Substitutions in a minibinder against a pentapeptide repeat protein

The target is a pentapeptide repeat-containing protein from Corynebacterium mastitidis.

Target sequence: MPLNFCGKNVSILESYSGEDFSHQNLDMLSAYGLTIENVSFKGSSLRHAGFTLSTLINVDFTDADLRDAWLDDTELDGCIFTNADLRGAKLEMSNITPEQLRSARTDETTRLHC

Starting binder sequence: SERRRRKKEQLQRALRELQVAVEDAKRRLEAAGIEPTPEALYEANSETAIEIARRNRVPSRHITGQTLLDIIAAALQ

The two are predicted to dock like this:
Amino acid sequence: MPLNFCGKNVSILESYSGEDFSHQNLDMLSAYGLTIENVSFKGSSLRHAGFTLSTLINVDFTDADLRDAWLDDTELDGCIFTNADLRGAKLEMSNITPEQLRSARTDETTRLHC
Amino acid sequence: SERRRRKKEQLQRALRELQVAVEDAKRRLEAAGIEPTPEALYEANSETAIEIARRNRVPSRHITGQTLLDIIAAALQ
Repeated sequence: MPLNFCGKNVSILESYSGEDFSHQNLDMLSAYGLTIENVSFKGSSLRHAGFTLSTLINVDFTDADLRDAWLDDTELDGCIFTNADLRGAKLEMSNITPEQLRSARTDETTRLHC
Repeated sequence: SERRRRKKEQLQRALRELQVAVEDAKRRLEAAGIEPTPEALYEANSETAIEIARRNRVPSRHITGQTLLDIIAAALQ
């Protein structure tokens, strides 16, 4: 069943690839439980966006504002977080790597543990 | 992981149940001669969404709010 993802109908069980959502206001985006591959959010605002339980493969978050975003229980294989803002982001049970974290802005509000 | 897969299945089931509830609410409003506006459907389903989340063991934030609005928008296409 489709959900409305960035103005597009998407299926929870499908892989979505090649879309460019760069430099957009996507605050509070509802993207729970999706499989997303080779998508750009470069420079986008994603404050409070919901990615819980999503599988994100080669997704580009360069310069993205991810403050207070829900990234818990995500797979983040090949995702780029260069200069992304992860303050307040919830990353519990994700597979974010130390390298991905070092490339991003974090502080004590960034949630990394269960 | 198996835990993650089970949580994803719970979320998917909750979302399907909410879609059915929104469609049912739309039919009830139409039968009563009431225009099924986004506002009317949101109000008709806000408590139901919370209950759907609870019974599927999904945090309500994943089912209410923008998610409910997205499902309503799809029902009104």

All structures and changes in binding described here come from computation, not experiment.

The first variant changes the binder's Gln66, which rests against target Ser30 from helix 3, to Met. Predicted binding is essentially unchanged, and the starting sequence remains the working design. The methionine only grazes target Met28 and Ser30, apparently finding little surface to bury.

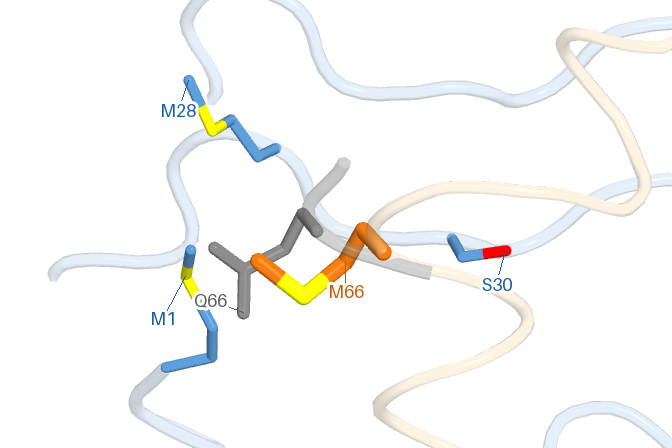
Gln66 to Met, with the old side chain in gray, the new in orange, and target Met1, Met28 and Ser30 in blue. The close-ups each come from a single predicted structure, whose polar contacts are dashed; only those that persist from model to model count as bonds in the text.

In helix 1 of the binder, Lys8 lies against target Gly33 and is changed to Arg. The variant scores level with the working design and is set aside. Arginine hydrogen-bonds to the target's Thr35, Thr55 and Gly33 backbone, and other contacts rearrange, but the added bonds bring no evident benefit.

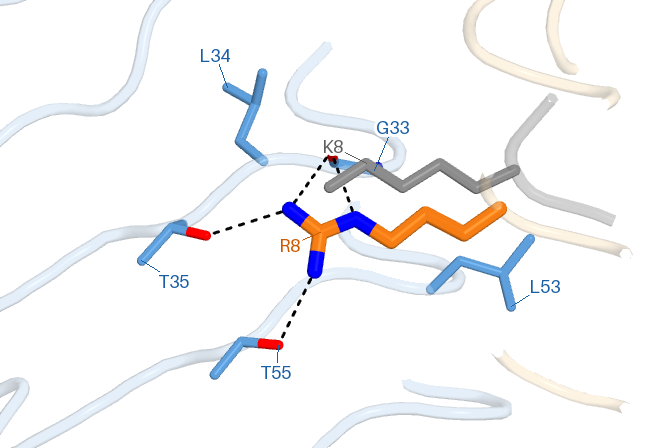
Lys8 to Arg, beside target Gly33, Thr35 and Thr55.

Next, Gln66 to Ser shortens the binder side chain that meets target Ser30. Predicted binding holds steady, and glutamine stays. Serine hydrogen-bonds to the backbone of target Met28, while the binder shifts and loses contact with target Ile12 and Met1, so gains and losses may cancel.

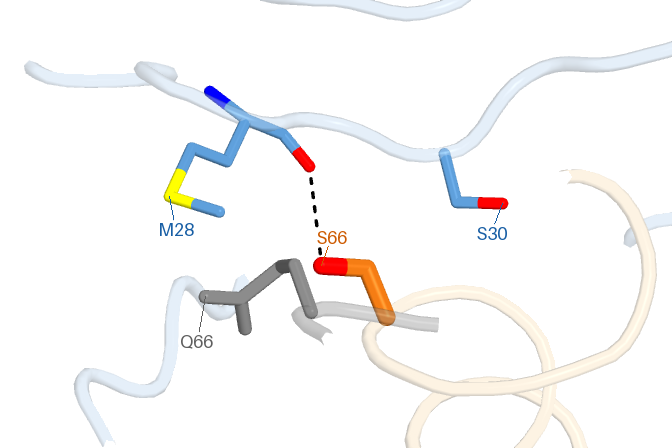
Gln66 to Ser, near target Met28 and Ser30.

Two helix 1 substitutions come together, Lys7 to Thr and Leu15 to Phe. The lysine touches target Leu53 and forms a salt bridge with target Asp73, and the leucine touches target Ile12. The pair is predicted to impair binding and is dropped. No reliable bound arrangement emerges, leaving the lost charge and the bulkier ring both as possible causes.

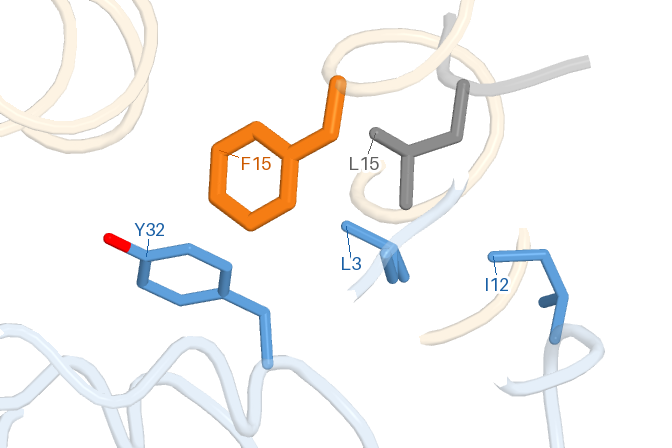
Leu15 to Phe, near target Leu3, Ile12 and Tyr32.

Leu15 to Lys puts a flexible, charged side chain in place of the same nonpolar contact with target Ile12. Predicted binding is stronger, and this becomes the working design. The lysine hydrogen-bonds to the backbone of target Tyr32, and the binder shifts. Its Lys8 now bonds to target Thr35 and its Gln12 to the backbone of target Gly33, while contacts with target Ile12 and Met1 are lost. An amine able to reach a backbone carbonyl plausibly favors this new seating.

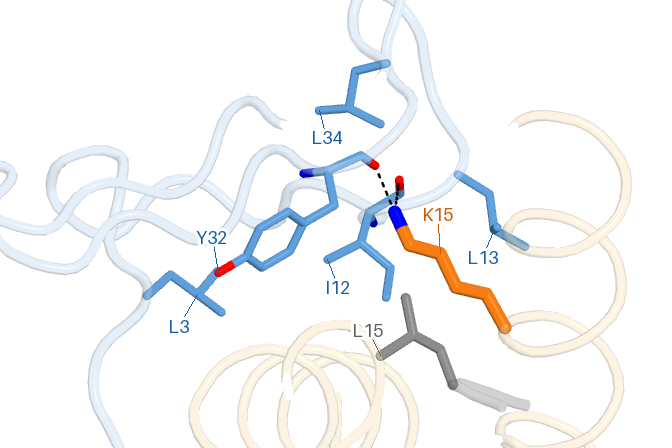
Leu15 to Lys, among target Ile12, Leu13, Tyr32 and Leu34.

Arg61, in the binder loop preceding helix 3, lies on target Trp70 and forms a salt bridge with target Asp72. Changing it to Ile makes no appreciable difference to predicted binding, and arginine is retained. Isoleucine loses both interactions and merely brushes target Tyr32. The contacts do not explain why this is tolerated.

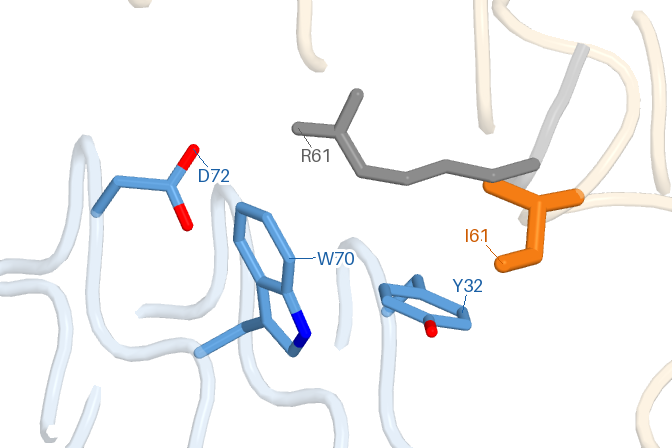
Arg61 to Ile, with target Tyr32, Trp70 and Asp72.

Another variant combines Arg61 to Tyr, at that same site, with Arg16 to Met, at a helix 1 position lacking any lasting target contact. It scores below the working design and is not kept. Methionine reaches target Leu13, while tyrosine gives up the arginine's contacts for a glancing one with target Tyr32. Since isoleucine lost the same contacts without penalty, that loss alone is an unlikely explanation.

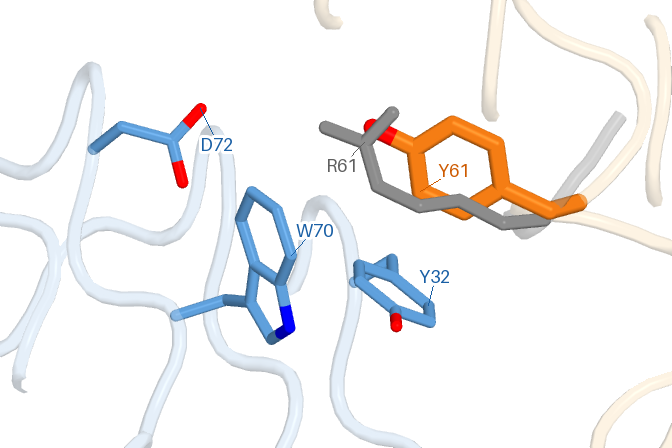
Arg61 to Tyr, with target Tyr32, Trp70 and Asp72.

Arg3 to Asn, at a helix 1 residue salt-bridged to target Asp73, is paired with Gln66 to Ser, beside target Ser30. The result is expected to be a weaker binder and is discarded. Asparagine finds no steady partner, serine touches target Pro2, and the binder's Arg61 loses its bridge to target Asp72. The lost charge pairs are a plausible cause, although the serine was neutral alone only in an earlier background.

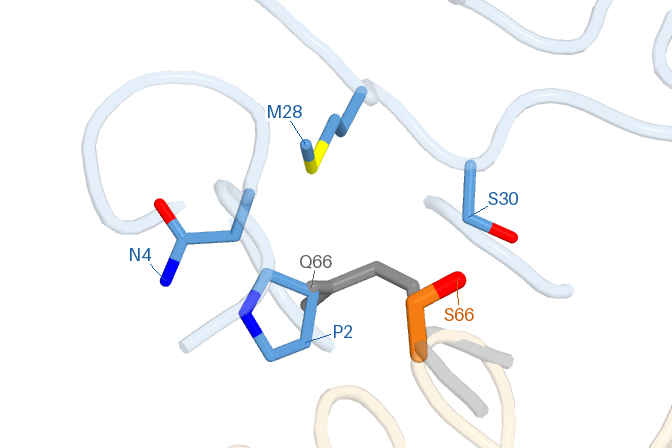
Gln66 to Ser, near target Pro2, Asn4, Met28 and Ser30.

The binder's Arg4, in helix 1, is changed to Pro. This arginine hydrogen-bonds to the target backbone at Leu53, Ser54 and Asp73, bonds to target Thr55, and forms a salt bridge with target Glu75. Predicted binding is far weaker, and the variant, which cannot be placed on the target with confidence, is dropped. Proline can supply neither the hydrogen-bond donors nor the charge, and may also distort the helix.

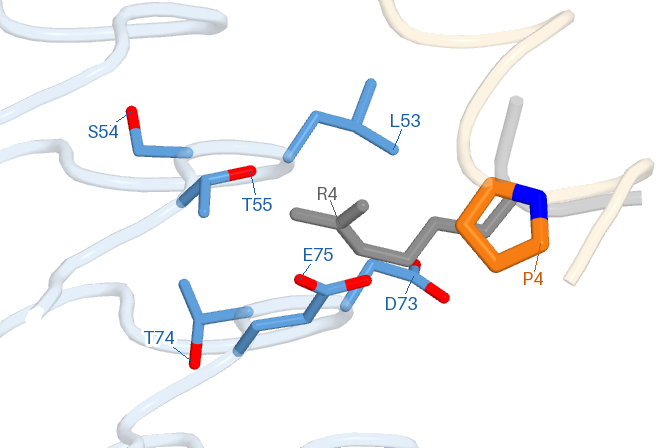
Arg4 to Pro, facing target Leu53, Ser54, Thr55, Asp73 and Glu75.

Arg61 to Lys exchanges one positive side chain for another beside target Trp70 and Asp72. The substitution is predicted to impair binding, so arginine stays. Lysine makes no salt bridge and only skims target Tyr32 and Trp70. Charge alone seems not to reproduce arginine's fit, though why lysine fares worse than isoleucine is unclear.

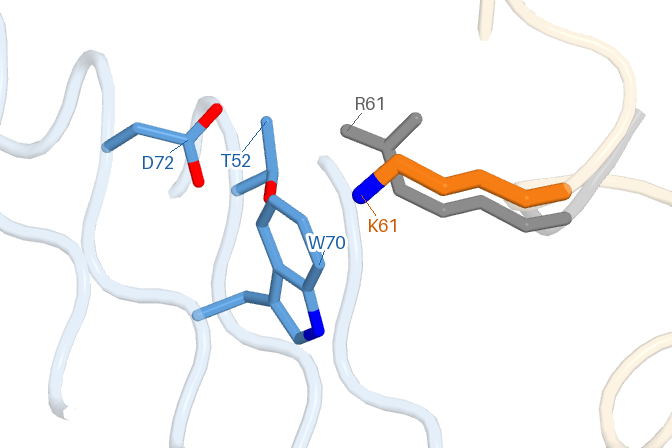
Arg61 to Lys, with target Thr52, Trp70 and Asp72.

Lys7 to Leu in helix 1 comes with His62 to Leu in the loop. In the working design, the lysine touches target Leu53, and the histidine lies against target Tyr32 and Thr52. This variant scores far above the working design and replaces it. The leucines keep the same partners, and the binder's Arg61 gains a hydrogen bond to target Thr52. Nonpolar side chains probably cover these surfaces at a lower cost in shed water, but the share of each substitution is unknown.

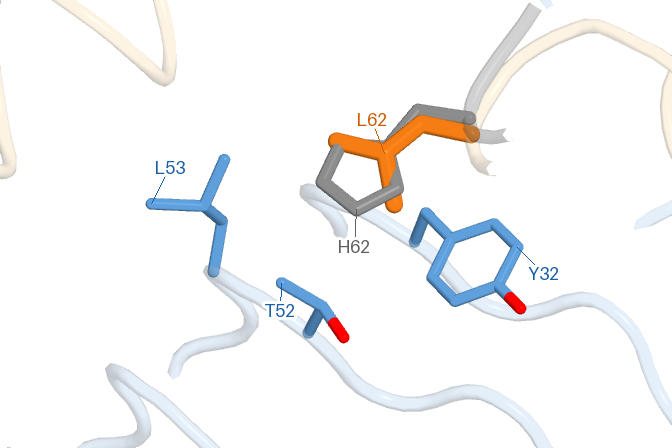
His62 to Leu, against target Tyr32, Thr52 and Leu53.

The binder's Gln10, a helix 1 residue with no persistent target contact, is shortened to Asn. Predicted binding stays about the same, and the change is not adopted. Asparagine also stays clear of the target, as expected for a position outside the interface.

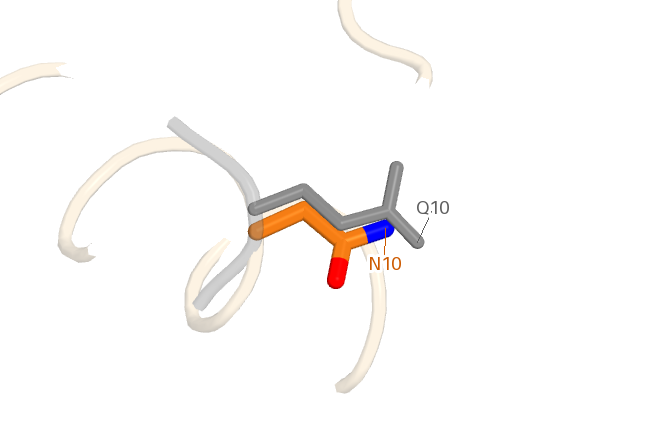
Gln10 to Asn, with no target residue close enough to draw.

Lys8 to Glu is combined with Gln19 to Ser, both in helix 1. The lysine now touches target Gly33 and hydrogen-bonds to target Thr35 and Thr55, whereas the glutamine has no steady partner. A much weaker binder is expected, and the pair is rejected. No dependable complex is obtained, but glutamate cannot donate the lysine's hydrogen bonds and may be repelled by nearby target carboxylates. A contribution from serine cannot be excluded.

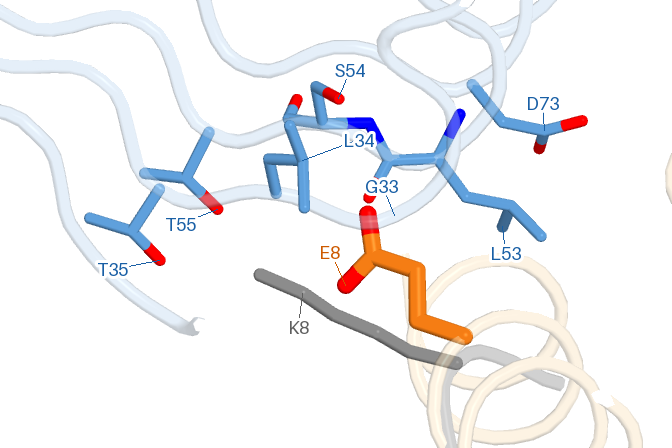
Lys8 to Glu, overlaid on the working design's pose near target Gly33, Thr35, Thr55 and Asp73.

Leu62 to Arg alters the loop residue covering target Tyr32 and Thr52, alongside Gln66 to Ser at target Ser30. The variant scores far below the working design and is abandoned. Its placement on the target is uncertain. Because serine alone was tolerated earlier, suspicion falls on a long, charged side chain at a packing site, though the two effects are not separated here.

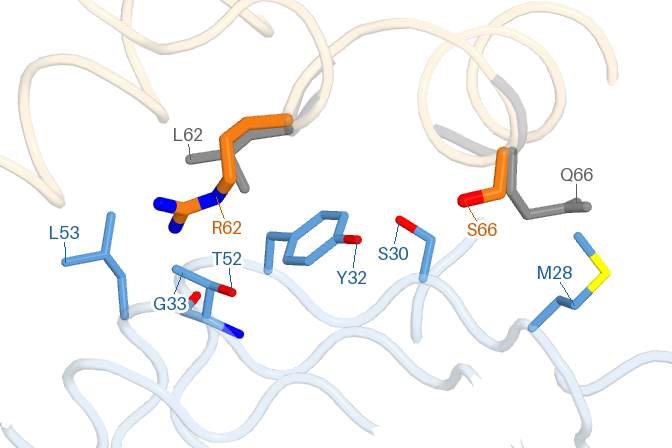
Leu62 to Arg and Gln66 to Ser, overlaid on the working design's pose near target Ser30, Tyr32 and Thr52.

Arg4 to Glu is tried with Ala74 to Pro. The arginine still engages the target backbone, Thr55 and Glu75, while the alanine, in helix 3, makes no regular contact. Together they are predicted to impair binding severely, and neither is kept. No trustworthy pose results. Glutamate would presumably break the hydrogen-bond network and repel target Glu75, and proline could separately disrupt its helix.

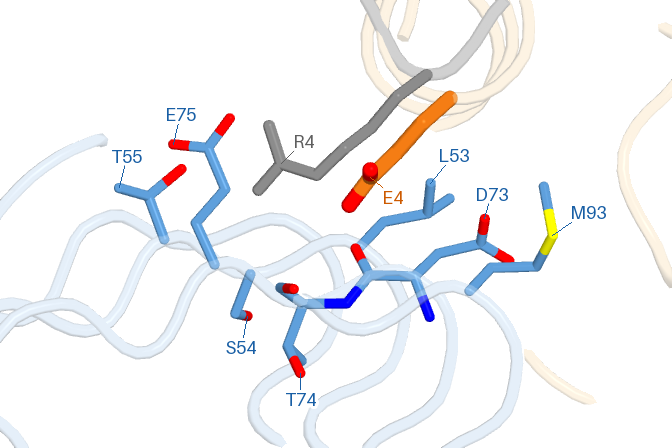
Arg4 to Glu, overlaid on the working design's pose near target Leu53, Thr55, Asp73 and Glu75.

Lys15, bonded to the backbone of target Tyr32, returns to Leu, while the binder's Ile71, in helix 3 and without a stable contact, becomes Asn. Predicted binding is weaker, and the working design stands. The binder shifts, bringing Leu15 against target Leu13 and its Leu11 against target Leu53, with the asparagine just reaching target Ile12. This fits the earlier preference for a hydrogen-bond donor at position 15, though asparagine may share responsibility.

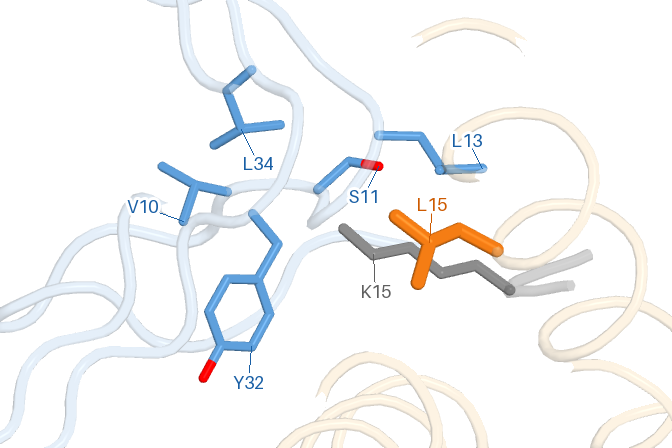
Lys15 to Leu, near target Ser11, Leu13 and Tyr32.

Lys8 to Arg is tried again, now replacing a lysine that touches target Gly33 and bonds to target Thr35 and Thr55. It is predicted to improve binding and is carried forward. Arginine keeps both threonine bonds, lies against target Leu53 and hydrogen-bonds to that residue's backbone. The same substitution was neutral in the starting design, so the intervening changes may have positioned its guanidinium group more favorably.

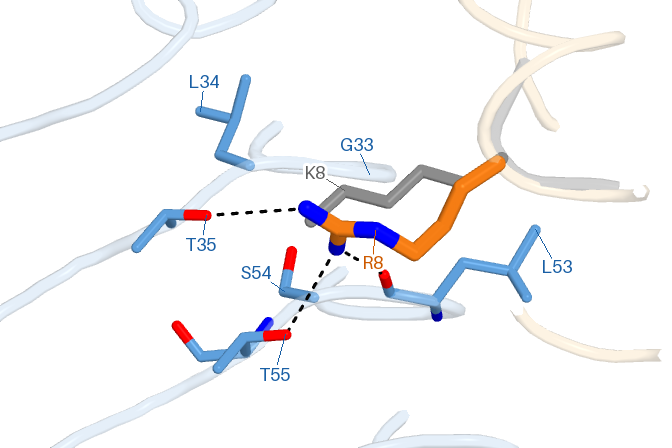
Lys8 to Arg, beside target Thr35, Leu53 and Thr55.

The best design overall carries Lys7 to Leu, Lys8 to Arg, Leu15 to Lys and His62 to Leu. Its interface is confidently modelled, and its predicted binding is far stronger than that of the starting design.

Final binder sequence: SERRRRLREQLQRAKRELQVAVEDAKRRLEAAGIEPTPEALYEANSETAIEIARRNRVPSRLITGQTLLDIIAAALQ

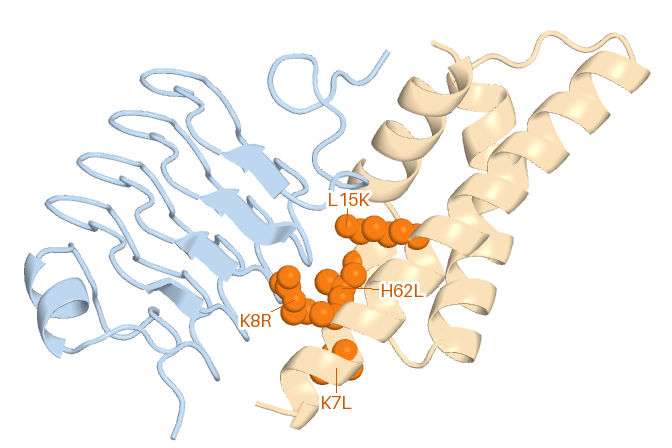
The final complex, with the target in pale blue, the binder in pale orange and the substituted side chains as orange spheres.

The predictions favor a binder whose first helix offers long, positive hydrogen-bond donors to the target's backbone, threonines and carboxylates. Binder Arg4 anchors a network around target Thr55 and Glu75, Arg8 reaches target Thr35, Thr55 and Leu53, Lys15 bonds to the backbone of target Ser11 and Tyr32, and Arg3 pairs with target Asp73. Leucines at binder positions 7 and 62, favored as a pair, cover target Leu53, Tyr32 and Thr52. Position 61 accepts arginine or isoleucine more readily than lysine, while the single substitutions at 10 and 66 matter little. The predictions argue against proline at position 4 and, less certainly because the changes came in pairs, against acidic residues at 4 or 8, arginine at 62 and loss of the charge at 3.